Engineer: The target is a YbgA family protein from Clostridium thailandense: MIDKAERKRIEEEWAKYKYCIMERSYKFYKEISKSLSHSNISYEQFIGQINQFMSIKTDKSQILNTIYHVWGYFKKIASEEEKKQVLILINKYKNNQCSEREIKTLLYQYALKYNVTYLINSYYFNK

The starting antibody Fv, numbered sequentially along each chain, is: VH: QVQLVQSGAELKKPGASVKLSCKASGYIFTDYDISWVKQATGQGLEWIGEIDPENGEAYYNEKFKGRATLTADKSTSTAYMELRSLRSEDSAVYFCARETADDEFDIWGTGTTVTVSS VL: DIQMTQSPSSLSASVGDRVTITCKASDHIGPKLAWYQQKPGQAPRLLISGVSSLQTGVPSRFSGSGTGKDYTLTISSLQPEDFATYYCQQLFMSPLTFGGGTKVEIK

Predicted complex (target, then binder):
């Protein structure tokens, strides 16, 4: 059992890591999410899980899955030109014609433009 | 029991307006967006738009922008769609649907038939 | 707009048959695909979310898959209660477009 302050600390830190974990493994993202909603893991247990899963290398399919989920923050508010731009980069990425960094740069620019604080504060955009 | 109950059938003339209602019960109304979907007789489904009942923001399919207006009343847990300048091709069943966090439509209203005839 | 081309538009099959319905997206939508069932005179019902996740209460004979821009709904052993029209929907880009529907009739 953990107190409310420890729970809040875990939830705030999870919000920052969740897309980092998702692009490494959607399965592990789901496992951590379930762990947090169904049990009272300690901050030590939580960080231990994060450190374990952050050591896993990303791959193309997991990176793409995560891009599709992050785009969800913009799909209702993006302009037609912005929708076209993200589709162009996704197509290029699938064809090895651009990097994940290029797509993340675009998504971060949208997060700033639309003031999506959740994404601005995410470790997903860190190097 | 989670449900969306829609208003009754409407018969309208071309050029008129119609305002359809969708009353939610069994869940916290402001926790989920509400989408509206058109189905002409014997035809497929067409997304009209959605509304966030918490803040009143609406997003539209460009095909309906300028003619459709989506609103929500928190105090009665009711979403509304107004469709203006009705044409015969607006004759359809109109559904409301609740969106999950992933925007899937997990609960649908009963549908309202709108008939536009000259 | 992303178009969803659904095929076939209709089919007839016997109880016990394996039925396959496909949707092709005009551009990449990744995991953002749902399947709905609609019986005559009723509202649609969500069957599958996220390409392959069955909703609570949906029989295990229903399954979904996808590769590239092609998505498939499969009914492994058709039952009389499966007479309905099936729709796919993409949830990646607004407007949230549906496939044209597939009417499944039981012989």
């Amino acid at each position: 059992m953990i107190d409310k302050a420890e729970r809040k600390r875990i939830e705030e830190e999870w919000a920052k890591y969740k897309y980092c974990i998702m692009e490494r493994s959607y399965k592990f993202y789901k496992e951590i999410s379930k762990s947090l909603s169904h049990s009272n893991i300690s901050y030590e247990q939580f960080i231990g899980q994060i450190n374990q899963f952050m050591s896993i290398k990303t791959d193309k399919s997991q990176i793409l899955n995560t891009i599709y989920h992050v785009w969800g923050y913009f799909k209702k508010i993006a302009s037609e030109e912005e929708k076209k731009q993200v589709l162009i980069l996704i197509n290029k990425y699938k064809n090895n014609q651009c990097s994940e960094r290029e797509i993340k740069t675009l998504l971060y620019q949208y997060a700033l433009k639309y003031n999506v604080t959740y994404l601005i504060n995410s470790y997903y955009f860190n190097k | 029991q989670v449900q969306l109950v829609q208003s009754g059938a409407e018969l309208k003339k071309p050029g008129a307006s119609v305002k359809l209602s969708c009353k939610a019960s069994g869940y916290i109304f402001t926790d989920y967006d509400i989408s509206w979907v058109k189905q002409a007789t014997g035809q497929g489904l067409e997304w009209i738009g959605e509304i966030d009942p918490e803040n009143g923001e609406a997003y539209y399919n460009e095909k309906f922008k300028g003619r459709a207006t989506l609103t929500a009343d928190k105090s009665t847990s009711t979403a509304y769609m107004e469709l203006r300048s009705l044409r015969s091709e607006d004759s359809a069943v109109y559904f409301c649907a609740r969106e999950t966090a992933d925007d899937e439509f997990d609960i649908w209203g009963t549908g309202t038939t709108v008939t536009v005839s000259s | 707009d992303i178009q969803m081309t659904q095929s076939p538009s209709s089919l007839s099959a016997s109880v016990g048959d394996r039925v396959t319905i496909t949707c092709k997206a005009s551009d990449h939508i990744g995991p953002k695909l749902a399947w709905y069932q609609q019986k005559p005179g009723q509202a649609p019902r969500l069957l599958i979310s996220g390409v392959s996740s069955l909703q609570t209460g949906v029989p295990s004979r229903f399954s979904g898959s996808g590769t590239g821009k092609d998505y498939t709904l499969t009914i492994s052993s058709l039952q009389p209660e499966d007479f309905a029209t099936y729709y796919c929907q993409q949830l990646f880009m607004s407007p949230l477009t549906f496939g044209g529907g597939t009417k499944v009739e039981i012989k």

Analyst: Every structure and effect on binding here comes from a prediction model, not a laboratory measurement.

Engineer: Is heavy-chain Y59F predicted to strengthen or weaken binding?

Analyst: Neither; predicted binding stays about the same, so the starting design stands. In CDR-H2, either ring rests against the target's loop residues Lys76 and Ile77, suggesting that the hydroxyl adds little.

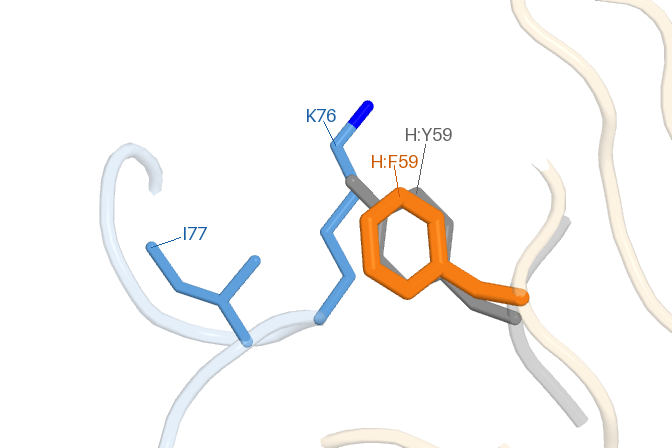
Heavy-chain Y59F beside target Lys76 and Ile77, with the old side chain gray, the new one orange and target residues blue. Throughout, dashed lines are the polar contacts of just the one model drawn; only those that persist from model to model count as bonds in the text.

Engineer: Would heavy-chain E50Y hurt how this binder sticks?

Analyst: Yes, it's predicted to hurt badly. Glu50 in CDR-H2 lies against target Lys76 and forms a salt bridge with it, whereas the variant has no reliable bound structure. Lost charge, added bulk or both could be responsible.

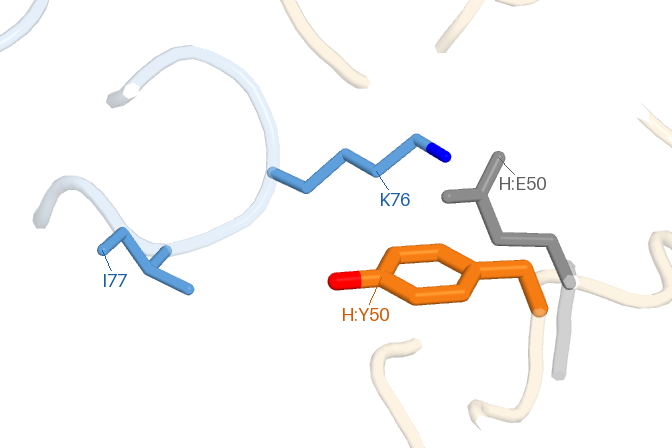
Heavy-chain E50Y with target Lys76 and Ile77.

Engineer: Estimate whether light-chain F92Y improves, impairs or maintains binding.

Analyst: It is expected to impair it. Phe92 in CDR-L3 nestles against target Tyr68, Trp71 and Ile90, with a backbone hydrogen bond to Trp71. The variant docks differently, with Tyr92 touching and hydrogen-bonding to target Glu11. The original hydrophobic patch may accommodate a hydroxyl poorly.

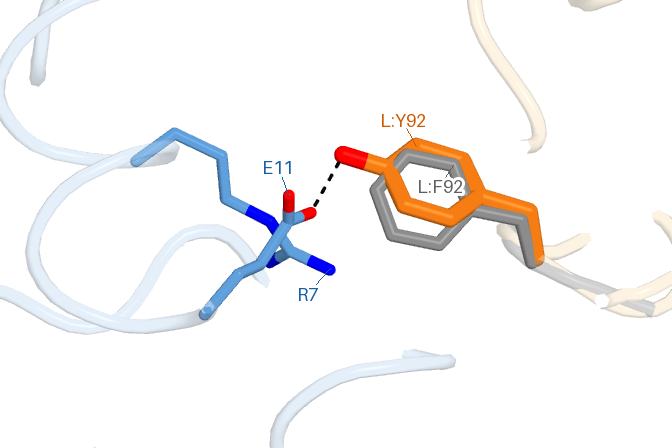
Light-chain F92Y near target Arg7 and Glu11, with the old binder laid onto the new pose.

Engineer: Is heavy-chain D103E with light-chain L91D/S94Y deleterious to binding?

Analyst: Yes, severely so in the prediction. Asp103 in CDR-H3 pairs with target Lys75 and Lys76, while Leu91 and Ser94 in CDR-L3 make backbone hydrogen bonds to target Lys75 and Lys83, respectively. The variant cannot be placed confidently, and no single mutation can be blamed.

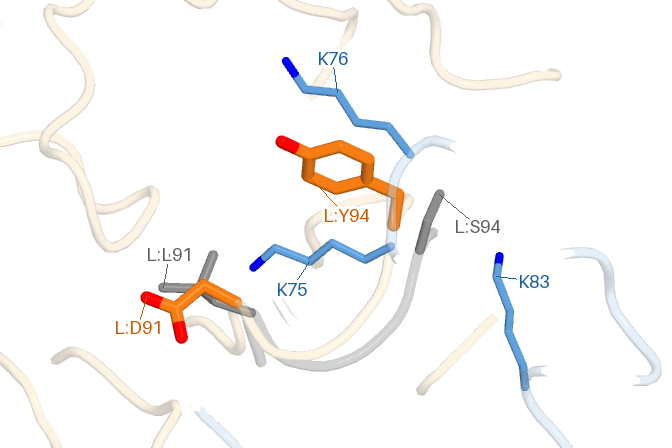
Light-chain L91D/S94Y with target Lys75, Lys76 and Lys83.

Engineer: Does heavy-chain Y59D with light-chain F92L improve recognition of the target?

Analyst: No, predicted recognition worsens sharply, leaving no dependable pose. Two aromatic rings disappear, one from target Lys76 and Ile77 and one from the patch around Trp71. The smaller replacements may cover those surfaces poorly.

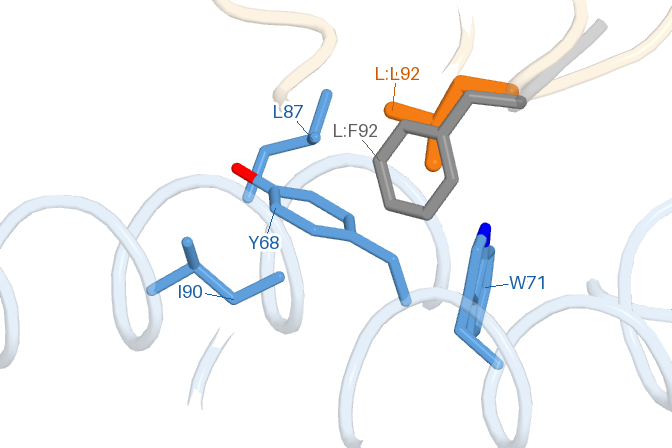
Light-chain F92L with target Tyr68, Trp71, Leu87 and Ile90.

Engineer: Is light-chain I29V/K32M/L91S expected to strengthen or weaken binding?

Analyst: It's predicted to strengthen it, and becomes the best design so far. In CDR-L1, Lys32 touches target His69, while Met32 reaches both His69 and Tyr68. An uncharged, flexible side chain plausibly suits those rings better. Light-chain position 29 still grazes target Tyr68, and position 91 keeps its backbone hydrogen bond to target Lys75. Methionine is a tempting explanation, but this round doesn't isolate it.

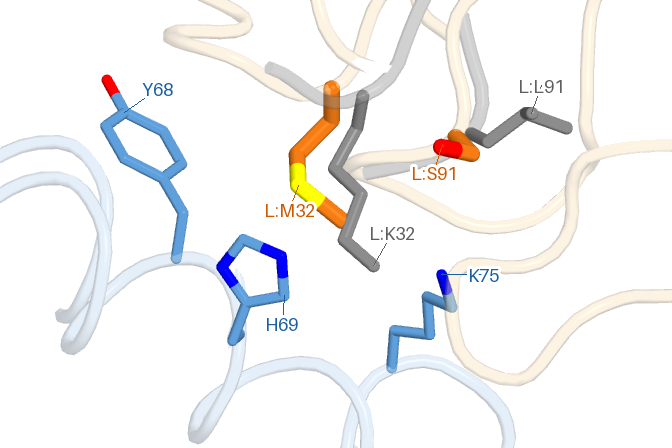
Light-chain K32M/L91S with target Tyr68, His69 and Lys75.

Engineer: Would adding heavy-chain E50I and light-chain G30M/F92M hurt?

Analyst: Yes, binding is predicted to suffer greatly, and no convincing complex emerges. Isoleucine cannot replace Glu50's salt bridge to target Lys76. The light chain also gains bulk where Gly30 skims target Tyr68, and loses the ring contacting Tyr68, Trp71, Leu87 and Ile90. Any of these could matter.

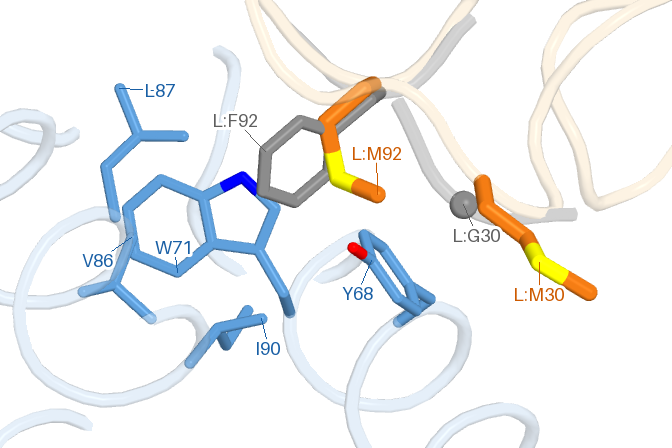
Light-chain G30M/F92M laid onto the earlier pose, near target Tyr68, Trp71, Leu87 and Ile90.

Engineer: What is your estimate for light-chain G30R/P31R?

Analyst: It is expected to impair binding heavily. In CDR-L1, Gly30 lies at the edge of target Tyr68, and Pro31 leans on Asn65 and Tyr68. With two arginines, the docking is uncertain. Long, charged side chains might crowd the target helix or reshape the binder's loop.

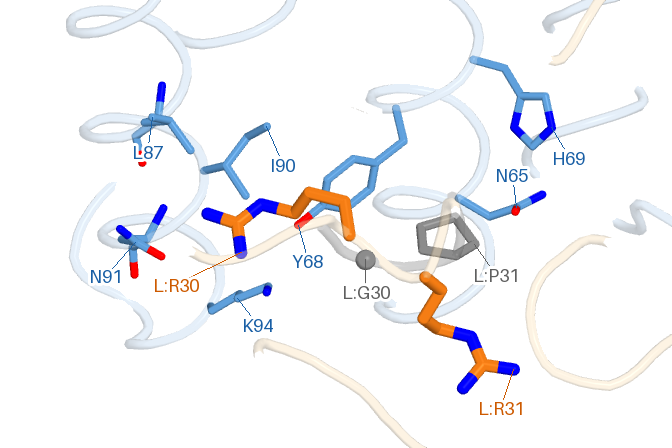
Light-chain G30R/P31R laid onto the earlier pose, with target residues including Asn65, Tyr68 and His69.

Engineer: Is heavy-chain Y59K with light-chain F92G/M93I deleterious?

Analyst: Yes, predicted binding is far worse, with no trustworthy pose. A positive charge replaces the ring beside target Lys76, and the light chain loses Phe92's side chain entirely. Its Met93, which lies across target Trp71, Lys83 and Leu87, gives way to a branched residue. Their effects can't be separated.

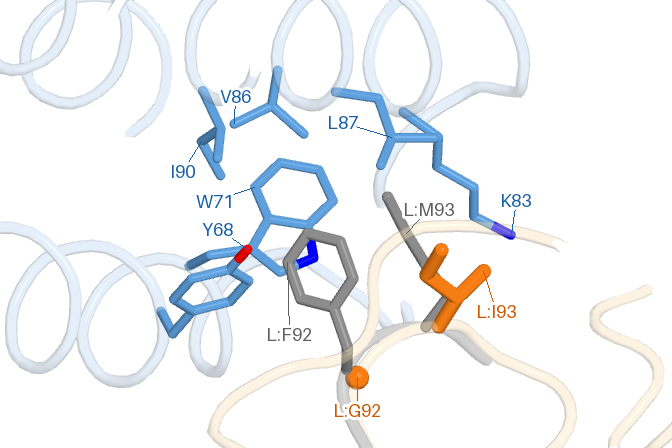
Light-chain F92G/M93I laid onto the earlier pose, near target Tyr68, Trp71, Lys83 and Leu87.

Engineer: Does heavy-chain E99N with light-chain S53D confer improved recognition?

Analyst: Yes, predicted recognition improves, and both mutations carry forward. In CDR-L2, Ser53 has no consistent contact, but Asp53 forms a salt bridge with target Lys30. In CDR-H3, Asn99 only brushes target Lys76, giving up Glu99's salt bridge, perhaps affordably because three other carboxylates remain there.

Light-chain His28 also loses a hydrogen bond to target Lys94, gains others to Tyr68 and the Leu87 backbone, and settles against Leu87. Neither mutation can take sole credit.

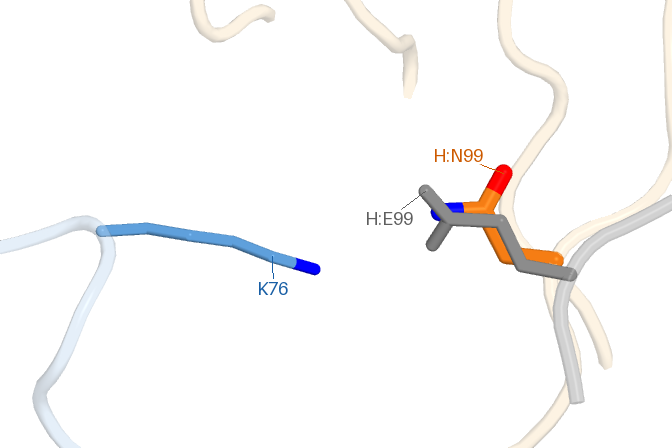
Heavy-chain E99N with target Lys76.

Engineer: Would heavy-chain A101K hurt how it sticks?

Analyst: No, it's actually predicted to help, and joins the best design so far. Ala101 in CDR-H3 makes no lasting contact, while Lys101 sits near target Lys18. Like charges should repel, so the contacts don't explain the gain.

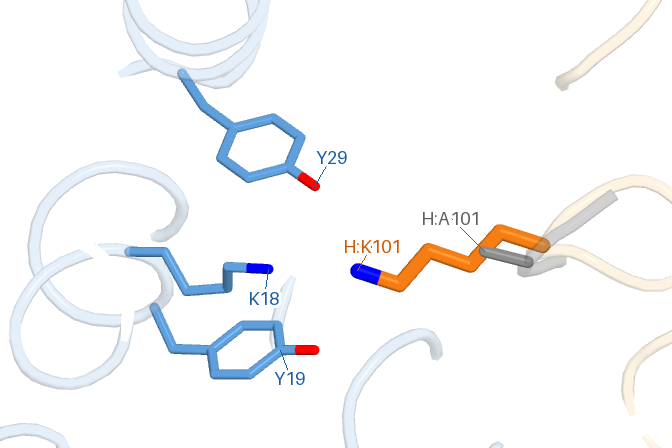
Heavy-chain A101K with target Lys18, Tyr19 and Tyr29.

Engineer: Estimate whether heavy-chain D33F with light-chain H28P improves, impairs or maintains binding.

Analyst: The prediction is that it impairs binding. In CDR-H1, Phe33 touches target Lys76 but lacks Asp33's salt bridge. In CDR-L1, Pro28 loses both of histidine's hydrogen bonds and its close packing, merely grazing target Tyr68, Leu87 and Lys94. Either change could contribute.

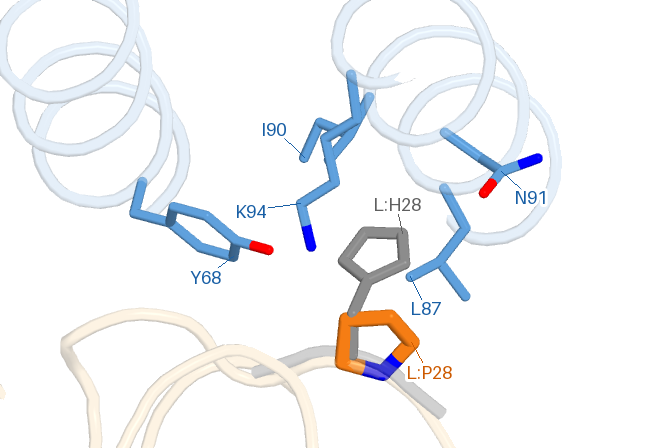
Light-chain H28P with target Tyr68, Leu87, Ile90, Asn91 and Lys94.

Engineer: Is heavy-chain D33Q deleterious to binding?

Analyst: No, it is predicted to be neutral, and Asp33 stays. Glutamine loses the salt bridge to target Lys76 and finds no stable substitute, so that bridge looks dispensable. The previous round's decline may therefore reflect the proline or the phenylalanine's bulk.

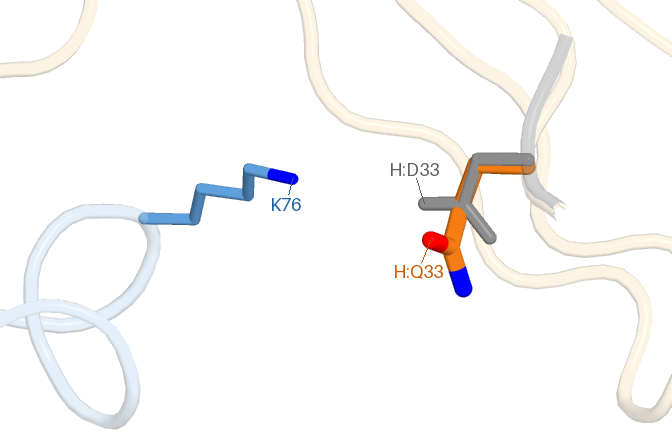
Heavy-chain D33Q with target Lys76.

Engineer: Does light-chain M32Y improve recognition?

Analyst: No, modelled recognition becomes far worse. Met32 fits against target Tyr68 and His69, while the tyrosine variant has no clear placement. Both lysine and methionine are accommodated here, suggesting room for a flexible chain but not a broad, rigid ring.

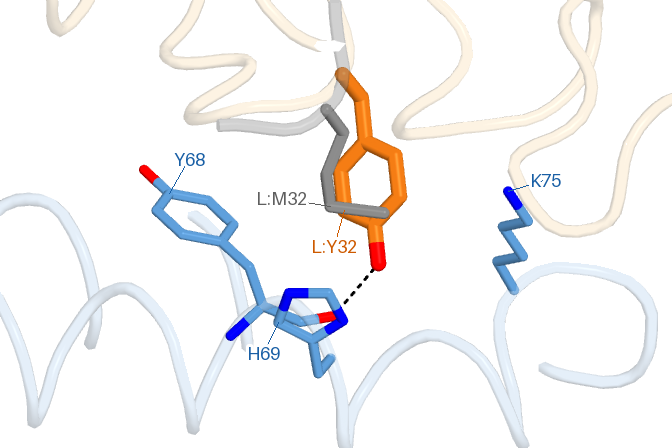
Light-chain M32Y with target Tyr68, His69 and Lys75.

Engineer: Is light-chain P31R/M93G predicted to strengthen or weaken binding?

Analyst: It's predicted to weaken it greatly, leaving the pose unresolved. The binder gives up the proline against target Asn65 and Tyr68, and the methionine across Trp71, Lys83 and Leu87. Lost packing and looser loops are both plausible causes.

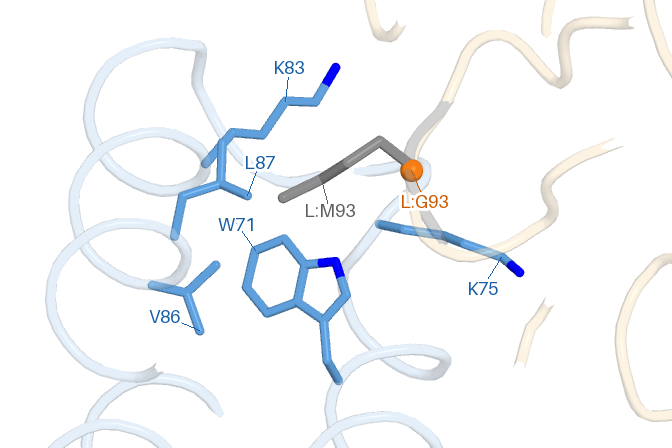
Light-chain M93G laid onto the earlier pose, near target Trp71, Lys83 and Leu87.

Engineer: Would heavy-chain D103K with light-chain D27N hurt?

Analyst: Yes, it's predicted to hurt severely, with no credible docking. Heavy-chain Asp103 bridges target Lys75 and Lys76, so reversing its charge probably brings repulsion. Changing light-chain Asp27, which rests on target Leu87, looks milder, but its share is unknown.

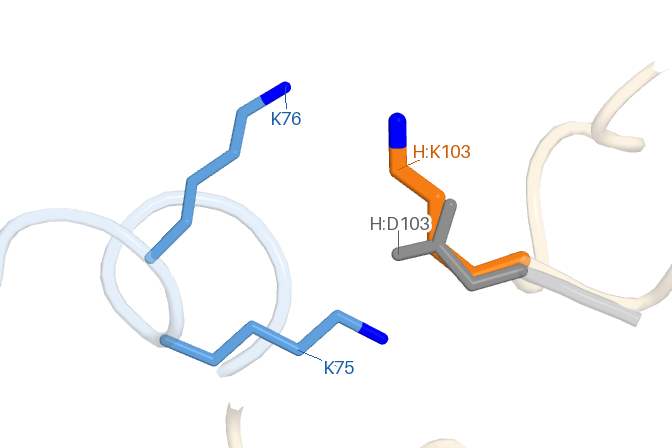
Heavy-chain D103K with target Lys75 and Lys76.

Engineer: Estimate the effect of light-chain G30W/F92V.

Analyst: Binding is expected to be heavily impaired, and the complex is again uncertain. A large ring replaces glycine beside target Tyr68, while valine probably cannot span Tyr68, Trp71, Leu87 and Ile90 as phenylalanine does. Crowding and lost packing may both contribute.

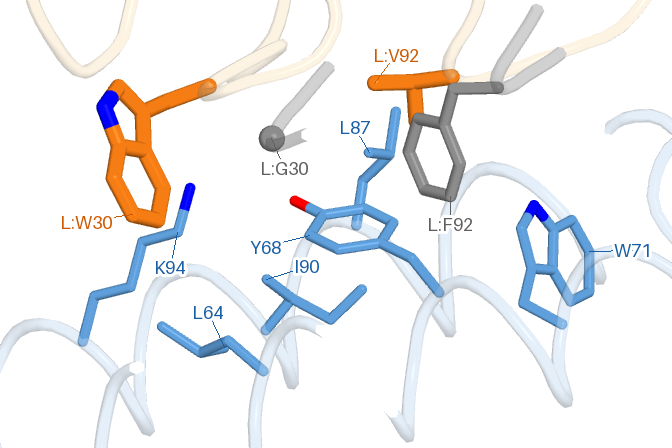
Light-chain G30W/F92V with target residues including Tyr68, Trp71, Leu87 and Ile90.

Engineer: Which design is best overall?

Analyst: The one with heavy-chain E99N/A101K and light-chain I29V/K32M/S53D/L91S. It is predicted to bind far better than the start, with a confidently modelled interface: VH: QVQLVQSGAELKKPGASVKLSCKASGYIFTDYDISWVKQATGQGLEWIGEIDPENGEAYYNEKFKGRATLTADKSTSTAYMELRSLRSEDSAVYFCARNTKDDEFDIWGTGTTVTVSS VL: DIQMTQSPSSLSASVGDRVTITCKASDHVGPMLAWYQQKPGQAPRLLISGVSDLQTGVPSRFSGSGTGKDYTLTISSLQPEDFATYYCQQSFMSPLTFGGGTKVEIK

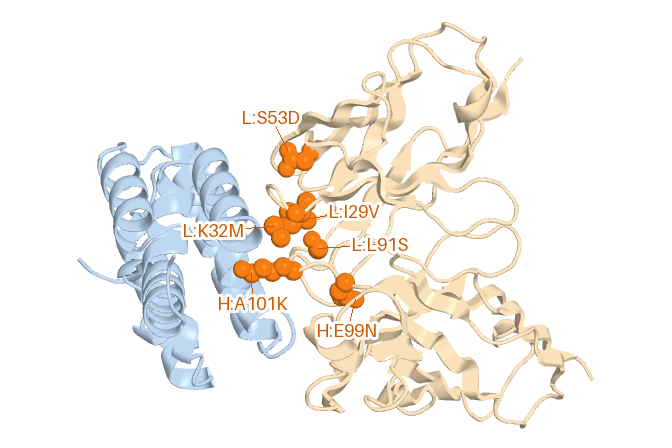
The whole final complex, with the target pale blue, the binder pale orange and side chains that differ from the start as orange spheres.

Engineer: What does this target want from a binder?

Analyst: The predictions favor acidic side chains at its lysine loop and well-fitted hydrophobic ones on its helices. In the heavy chain, that means Glu50 facing target Lys76, and Asp103 facing Lys75 and Lys76. Heavy-chain position 59 accepts tyrosine or phenylalanine, position 33 can do without its charge, and Lys101 helps for unclear reasons.

In the light chain, they favor Phe92 and Met93 around target Trp71, with hydrogen-bonding His28, compact Gly30 and Pro31, and flexible Met32 around target Tyr68. Light-chain Asp53 adds a salt bridge to target Lys30.

The clearest thing to avoid is tyrosine at heavy-chain 50 or light-chain 32 or 92. With less certainty, because the mutations come in combinations, the predictions also discourage a positive charge at heavy-chain 103, bulk at light-chain 30 and 31, and smaller side chains at light-chain 92 and 93.